The target is a CBS-domain-containing membrane protein from Halobacteria, and the sequence here may cover only one of its domains.

Target sequence: MTVSDLMRKNVVTATPDTAASELAQQMRDENVGSVVVEADNRPAGIVTDRDLAVGPFAESADPETVTAEDVMTSDLTTVTTDTGVMELCDELCEASVRRMPVVDGDGTLAGIVTLDDLHVLFAREQQNLTDVIEAESPPY

The site combines two helical stretches with an adjoining loop. The binder is a nanobody, numbered sequentially along its chain.

Starting design: QVQLQESGGGLVQAGGSLRLSCAASGSISGVIFWTWYRQAPGKQREWVATMLGLALLYYASSVEGRFTLSRDNAKNTVYLQMNSLKPEDTAVYYCNLETLRGSYWGQGTQVTVSS

Predicted structure:
């Protein structure tokens, strides 16, 4: 099982010059807590609703002129579609993030994966193993 | 729904002070920006000051040191204390509240600074 089997393919994205007020509107309209900033079909950063609400912003805080590039996290950690699920767990832990953009072999944005998706996967697999154990146990 | 009401505008002499209020009615949650803008006749709307969420305060360079944002949490109200007013501060002042649920604007309050 690789990241490609788990990832969400419909990623809400913005350009680096998207205004902070437009990011807030996208988050509302798409019902998401984060937006991936994409340049040249590659992930350049992430902006969360907390990033917009907490800051700090470097200079101006006019929501109509402050851009995604001004507020985003630019040291972005990504994984590839071929990354194994256990390696993904290590990457999330090492980066201390709840979500990570997924890129294909040429670095093009392919999806996004979240800690919650991993939690759901592991809960299902744990239940599957438990069901096998119970079915194989003698009734005695 | 949220509705905003600005108040506190009026006529004041240069060097004087005014305090504007922006009161939000209804339930507010998920506040991102609480922002003051102003617009003088025949000019584009100008950014004045922003409160990010509940904490960080930012000011346009033209008003920094003279204007102060504050909030009364109990009243869901943001204040703009305007000191050392100048004739160029004459404008209609607008309050905008950006949240995870919507973007809301007040009707504006006139500030007039006579020389």
């Amino acid at each position: 099982m690789t990241v490609s089997d788990l990832m969400r393919k419909n990623v809400v994205t913005a350009t680096p010059d998207t205004a902070a007020s437009e990011l807030a509107q996208q988050m509302r309209d798409e019902n998401v807590g984060s937006v991936v900033v994409e340049a040249d079909n590659r992930p350049a950063g992430i902006v969360t609703d907390r990033d917009l609400a907490v800051g700090p912003f470097a200079e101006s805080a006019d929501p109509e002129t402050v851009t995604a590039e001004d507020v985003m996290t630019s040291d972005l950690t990504t994984v590839t579609t071929d990354t194994g699920v256990m390696e993904l767990c290590d990457e999330l832990c090492e980066a201390s993030v709840r979500r990570m953009p997924v890129v294909d072999g040429d670095g093009t944005l392919a999806g996004i994966v979240t800690l919650d998706d991993l939690h759901v996967l592991f809960a299902r697999e744990q239940q599957n193993l438990t069901d096998v154990i119970e079915a194989e146990s003698p009734p005695y | 729904q949220v509705q905003l009401q600005e108040s506190g505008g009026g006529l004041v002499q240069a060097g004087g002070s005014l305090r504007l209020s922006c009161a939000a009615s209804g339930s507010i949650s998920g506040v991102i920006f609480w922002t003051w803008y102003r617009q003088a006749p025949g000019k584009q709307r100008e950014w004045v000051a922003t409160m990010l969420g509940l904490a960080l305060l930012y000011y346009a360079s033209s008003v920094e040191g003279r204007f102060t944002l504050s909030r009364d949490n109990a009243k869901n109200t943001v204040y703009l204390q305007m000191n050392s007013l100048k004739p160029e501060d004459t404008a209609v002042y607008y309050c905008n509240l950006e949240t995870l649920r919507g973007s809301y604007w007040g009707q504006g309050t006139q500030v007039t600074v006579s020389s």

On the target, one helix presents Ala24 and Arg28, another spans Asp49 to Val54, and the loop runs from Gly55 to Glu64. All structures and binding outcomes here come from prediction rather than measurement. Each candidate is compared with its parent, the best design so far.

## Candidate 1

V31L+G102L is predicted to strongly disfavor binding. In the parent, binder Val31 in CDR1 only grazes target Ala53, as Gly102 in CDR3 does target Arg28. The candidate has no reliable pose, which such faint contacts do not explain. The parent stays.

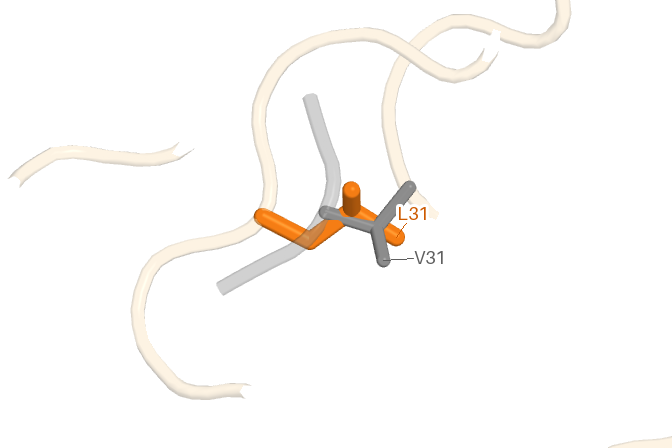
V31L, with the old side chain gray and the new one orange; target residues, blue in close-ups, are too distant to appear here. The close-ups each come from a single predicted structure, whose polar contacts are dashed; the text counts only contacts that most of the models share.

## Candidate 2

For predicted binding, L56I is beneficial. This CDR2 side chain shifts from target Pro56 to Val54. Isoleucine branches closer to the backbone, which may suit that small hydrophobic surface. The change is carried forward.

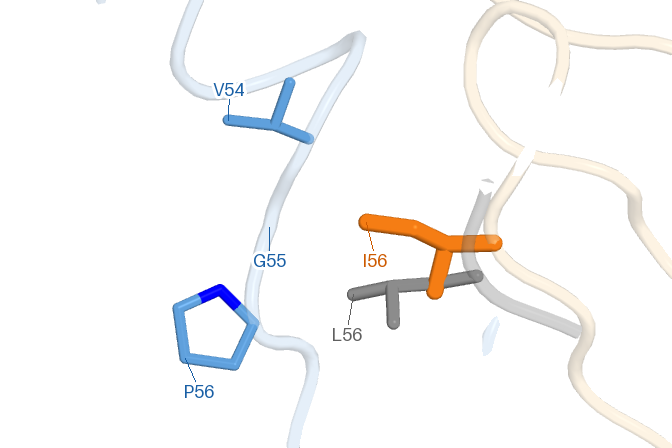
L56I beside target Val54, Gly55 and Pro56.

## Candidate 3

The I32F+A55G variant's modelled engagement fades sharply, leaving no dependable pose. The parent's Ile32 in CDR1 rests against target Ala24 and Leu52, while its Ala55 in CDR2 has no lasting contact. A ring may crowd the former position, or glycine may loosen CDR2. Neither change is kept.

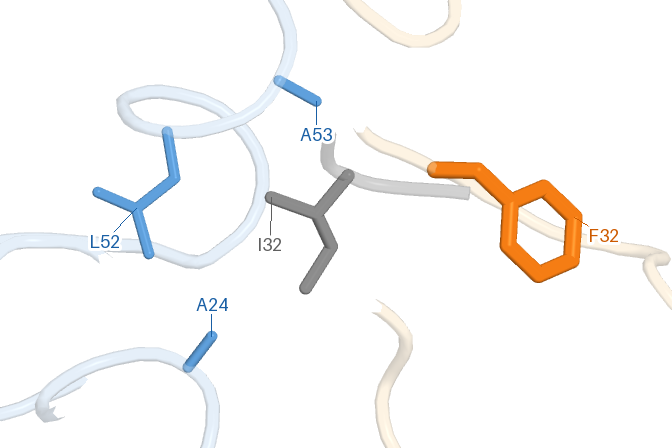
I32F laid onto the parent's pose, with target Ala24, Leu52 and Ala53.

## Candidate 4

I32T+Y58W is computed to weigh heavily against binding. Threonine offers less hydrophobic surface to target Ala24 and Leu52. Binder Tyr58 in CDR2 lies against target Phe57 and Ala61 and hydrogen-bonds to the Phe57 backbone, an arrangement tryptophan may not reproduce. The candidate cannot be placed with confidence and is dropped.

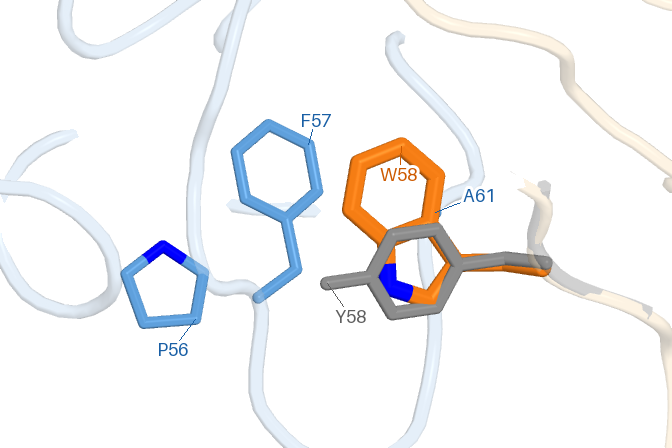
Y58W laid onto the parent's pose, with target Pro56, Phe57 and Ala61.

## Candidate 5

For expected binding, I32K+E98N is very harmful. Lysine brings charge to the nonpolar contact held by binder Ile32. In CDR3, Glu98 touches target Ala24 and forms a salt bridge with Arg28, which neutral asparagine cannot do. Either change could explain why no clear pose emerges, and the parent stands.

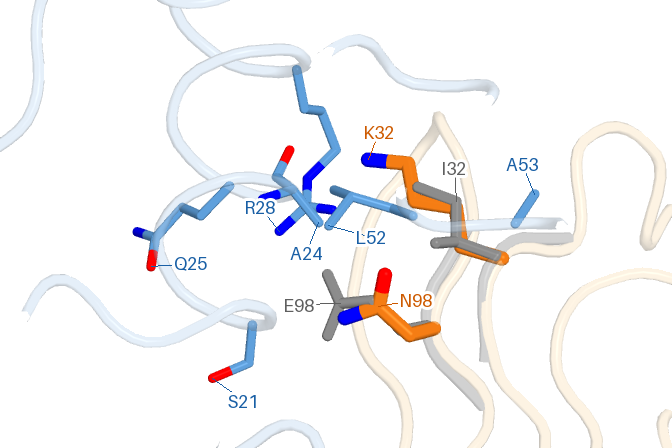
I32K+E98N laid onto the parent's pose, near target Ala24, Arg28, Leu52 and Ala53.

## Candidate 6

The T50Y+L52W variant's predicted engagement falls steeply. In the parent's CDR2, Thr50 touches target Ala61 and hydrogen-bonds to its backbone, while binder Leu52 meets target Val54 and Phe57. The aromatic replacements may be too large for these spaces. No trustworthy pose results, and both are discarded.

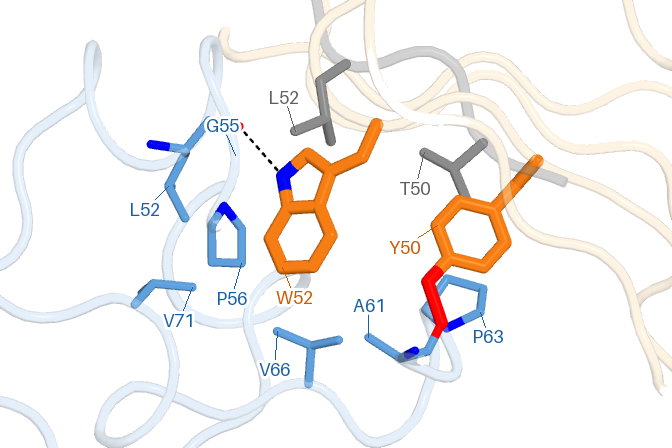
T50Y+L52W among target residues including Leu52, Pro56, Ala61 and Pro63.

## Candidate 7

L54H+I56R in CDR2 is predicted to favor binding. Binder Leu54 has no stable contact, whereas His54 lies against target Ala53 and Val54 and makes a backbone-to-backbone hydrogen bond with Ala53. Binder position 56 trades target Val54 for Pro56, and binder Leu52 gains contact with target Ala53.

A better-seated CDR2 may explain the gain, though neither change is isolated. Both are carried forward.

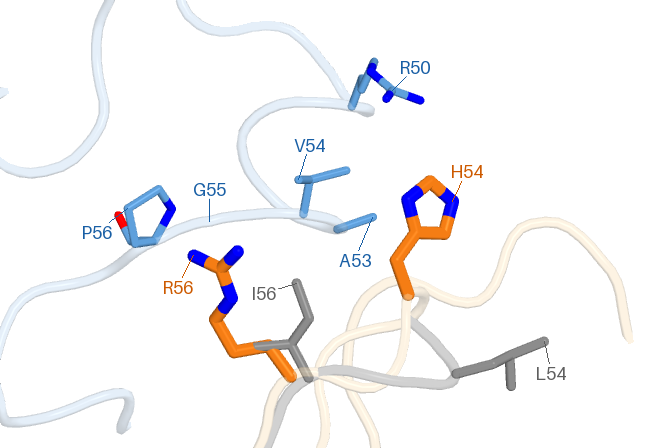
L54H+I56R near target Arg50, Ala53, Val54 and Pro56.

## Candidate 8

For modelled binding, G53I is harmful. Binder Ile53 keeps glycine's backbone hydrogen bond to target Ala53 and adds packing against Ala53 and Val54, while binder Ile32 also reaches Ala53. However, binder His54 loses both its bond and its packing there, which probably outweighs the additions. The parent stays.

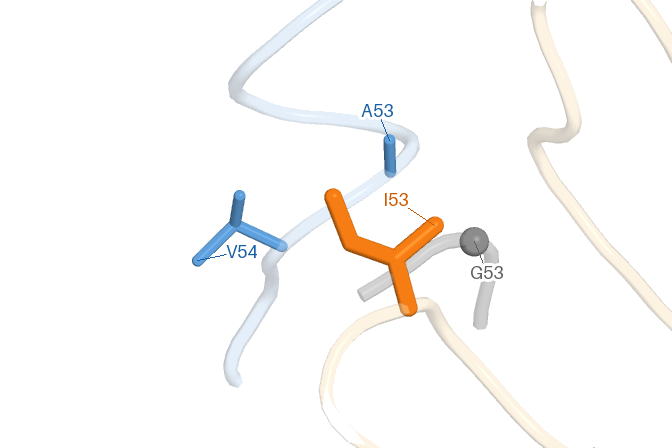
G53I beside target Ala53 and Val54.

## Candidate 9

The L52I+E98W variant's engagement is expected to weaken greatly. Binder Leu52 fits against target Ala53, Val54 and Phe57, where different branching may sit poorly. Tryptophan removes the charge that pairs with target Arg28 and adds bulk near Ala24. The pose becomes uncertain, and the pair is dropped.

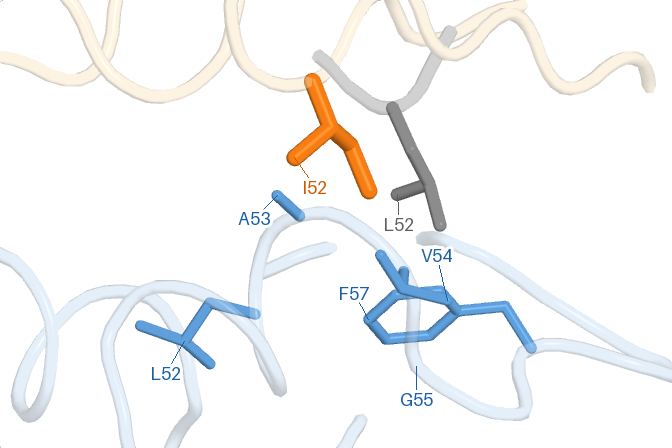
Binder change L52I near target Leu52, Ala53, Val54 and Phe57.

## Candidate 10

R56D+G102Q strongly disfavors computed binding. The parent's Arg56 leans on target Pro56, and its Gly102 only brushes target Arg28. Short, negative aspartate may suit this acidic target poorly, or CDR3 may need glycine's flexibility. Without a reliable pose the cause stays open, and neither change is kept.

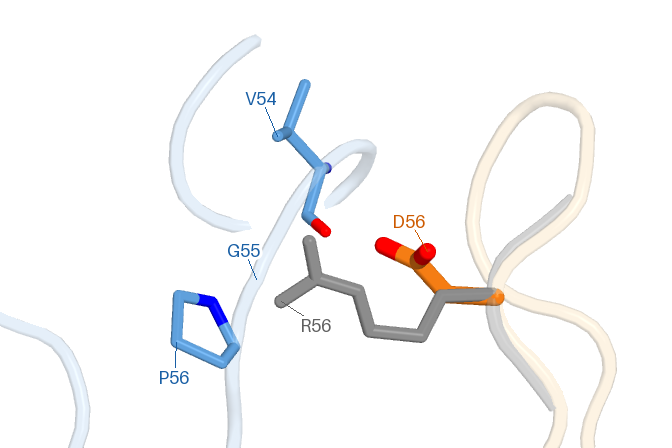
R56D laid onto the parent's pose, with target Val54, Gly55 and Pro56.

## Candidate 11

For predicted binding, F33T is severely harmful. Binder Phe33 in CDR1 occupies a hydrophobic patch formed by target Ala20, Leu52, Phe57 and Pro63. Small, polar threonine probably cannot fill it. This change alone is enough to lose a dependable pose, so phenylalanine stays.

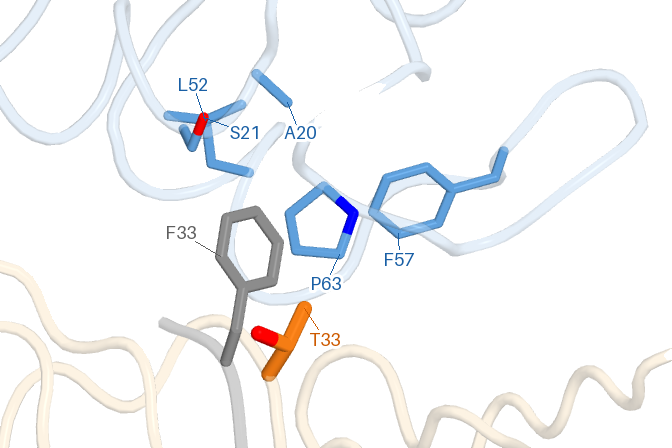
F33T near target Ala20, Leu52, Phe57 and Pro63.

## Candidate 12

The Y58R+E98D variant's modelled engagement drops sharply. Binder Arg58 still touches target Ala61 but loses tyrosine's packing and hydrogen bond with Phe57. The shorter binder Asp98 keeps the salt bridge to target Arg28 but no longer reaches Ala24. Binder Leu52 and His54 also let go of target Ala53. Keeping the charge pair is evidently not enough, and the parent stands.

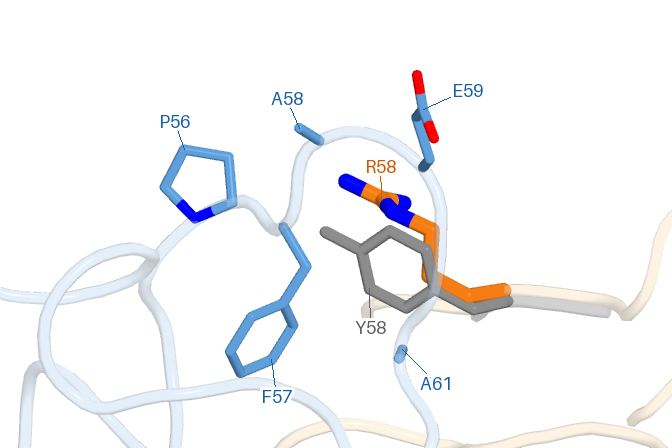
Y58R near target Pro56, Phe57, Glu59 and Ala61.

## Candidate 13

G53I+A55G in CDR2 is expected to favor binding. Binder Ile53 adds packing against target Ala53 while keeping its backbone hydrogen bond, and this time His54 keeps its own. Binder Gly55, replacing an alanine with no lasting contact, also bonds to that backbone.

Elsewhere, binder Ile32 and Tyr37 gain packing against target Ala53 and Asp62, respectively. Binder Phe33 loses target Ala20 and Leu52, and binder Thr50 stops packing against target Ala61.

Since G53I alone sets the same parent back, glycine plausibly lets the loop accommodate the isoleucine. A55G alone is untested. Both changes are carried forward.

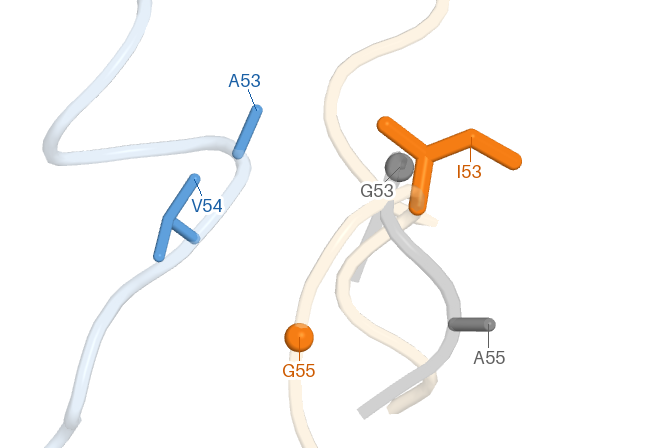
G53I+A55G beside target Ala53 and Val54.

## Candidate 14

For computed binding, F33I+R101D is highly damaging. Isoleucine is hydrophobic but lacks the ring that binder Phe33 sets against target Phe57 and Pro63. Binder Arg101 in CDR3 only skims target Arg28. The F33T result makes ring loss a plausible reason for the uncertain pose, though the charge reversal may contribute. Both are discarded.

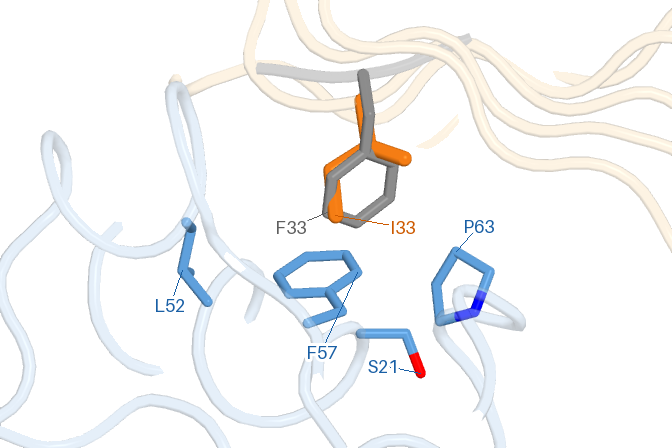
F33I near target Ser21, Leu52, Phe57 and Pro63.

## Candidate 15

The G55L+R101Y variant's predicted engagement fades greatly. Binder Leu55 loses glycine's bond to target Ala53, while binder Tyr101, like the arginine, hardly reaches target Arg28. Binder His54 also releases target Ala53, and binder Tyr37 loses its packing against target Asp62.

Binder Phe33 regains target Ala20 and Leu52, and binder Ile53 reaches target Val54, but these gains apparently cannot replace the backbone bonds. The parent stays.

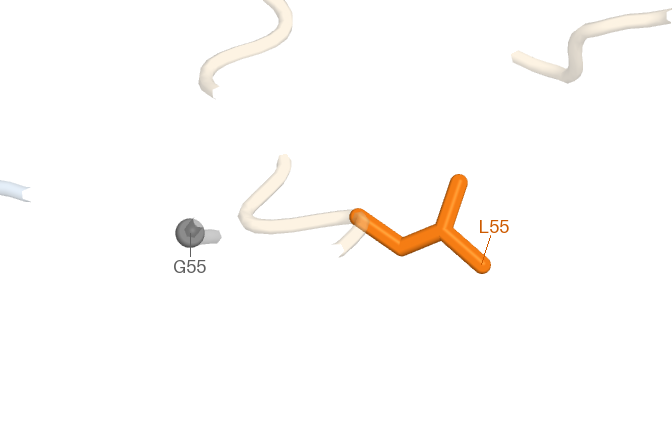
G55L with the parent laid onto the new pose and no target residue near enough to draw.

## Candidate 16

T35A+L100W is modelled to strongly disfavor binding. Binder Thr35 in CDR1 contacts target Pro63, and binder Leu100 in CDR3 lies against target Asp49. Alanine may leave a gap, or tryptophan may crowd the helices. No convincing pose forms, and neither change is kept.

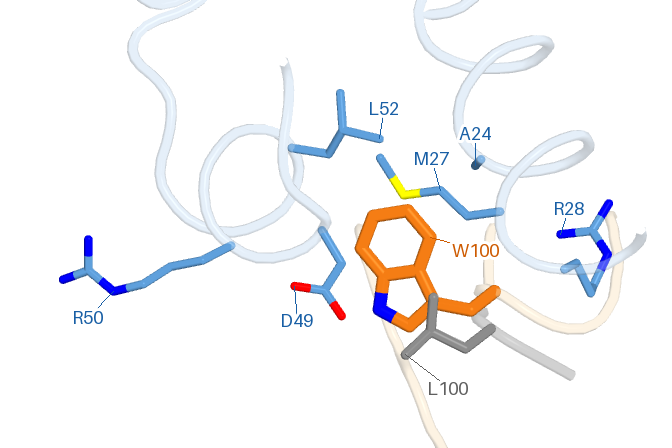
L100W laid onto the parent's pose, near target Met27, Arg28, Asp49 and Leu52.

## The resulting design

Candidate 13 is the best overall, carrying G53I+L54H+A55G+L56R relative to the start. Its predicted binding is far better than the starting design's, and its interface is modelled with confidence.

Final sequence: QVQLQESGGGLVQAGGSLRLSCAASGSISGVIFWTWYRQAPGKQREWVATMLIHGRLYYASSVEGRFTLSRDNAKNTVYLQMNSLKPEDTAVYYCNLETLRGSYWGQGTQVTVSS

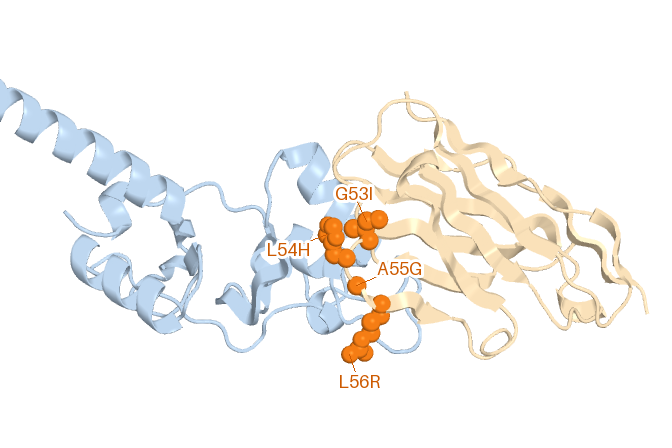
The final complex, with the target pale blue, the binder pale orange and side chains that differ from the start as orange spheres.

## What the target wants

The predictions favor a CDR2 whose backbone at positions 53 to 55 hydrogen-bonds to target Ala53, achieved here by isoleucine, histidine and glycine together. Extra packing does not appear to pay when it costs those bonds. Binder position 56 accepts isoleucine or arginine.

The favored binder keeps aliphatic residues at 32 and 52, an aromatic ring at 33, and tyrosine at 58, covering the target surface from Leu52 to Pro63. Its Glu98 offers both the charge for target Arg28 and the reach for Ala24, while its Leu100 meets target Asp49. Compact binder Thr35 and Thr50 contact the target loop, as do the untested framework residues Tyr37, Arg45 and Trp47, with Arg45 pairing with target Glu64.

The predictions argue most directly against a small polar residue at binder position 33, and against Ile53 without Gly55. They also discourage added bulk at 32, 50, 52, 55 or 100, aspartate at 56, and replacing Tyr58, Glu98 or Gly102, though these warnings rest on paired changes.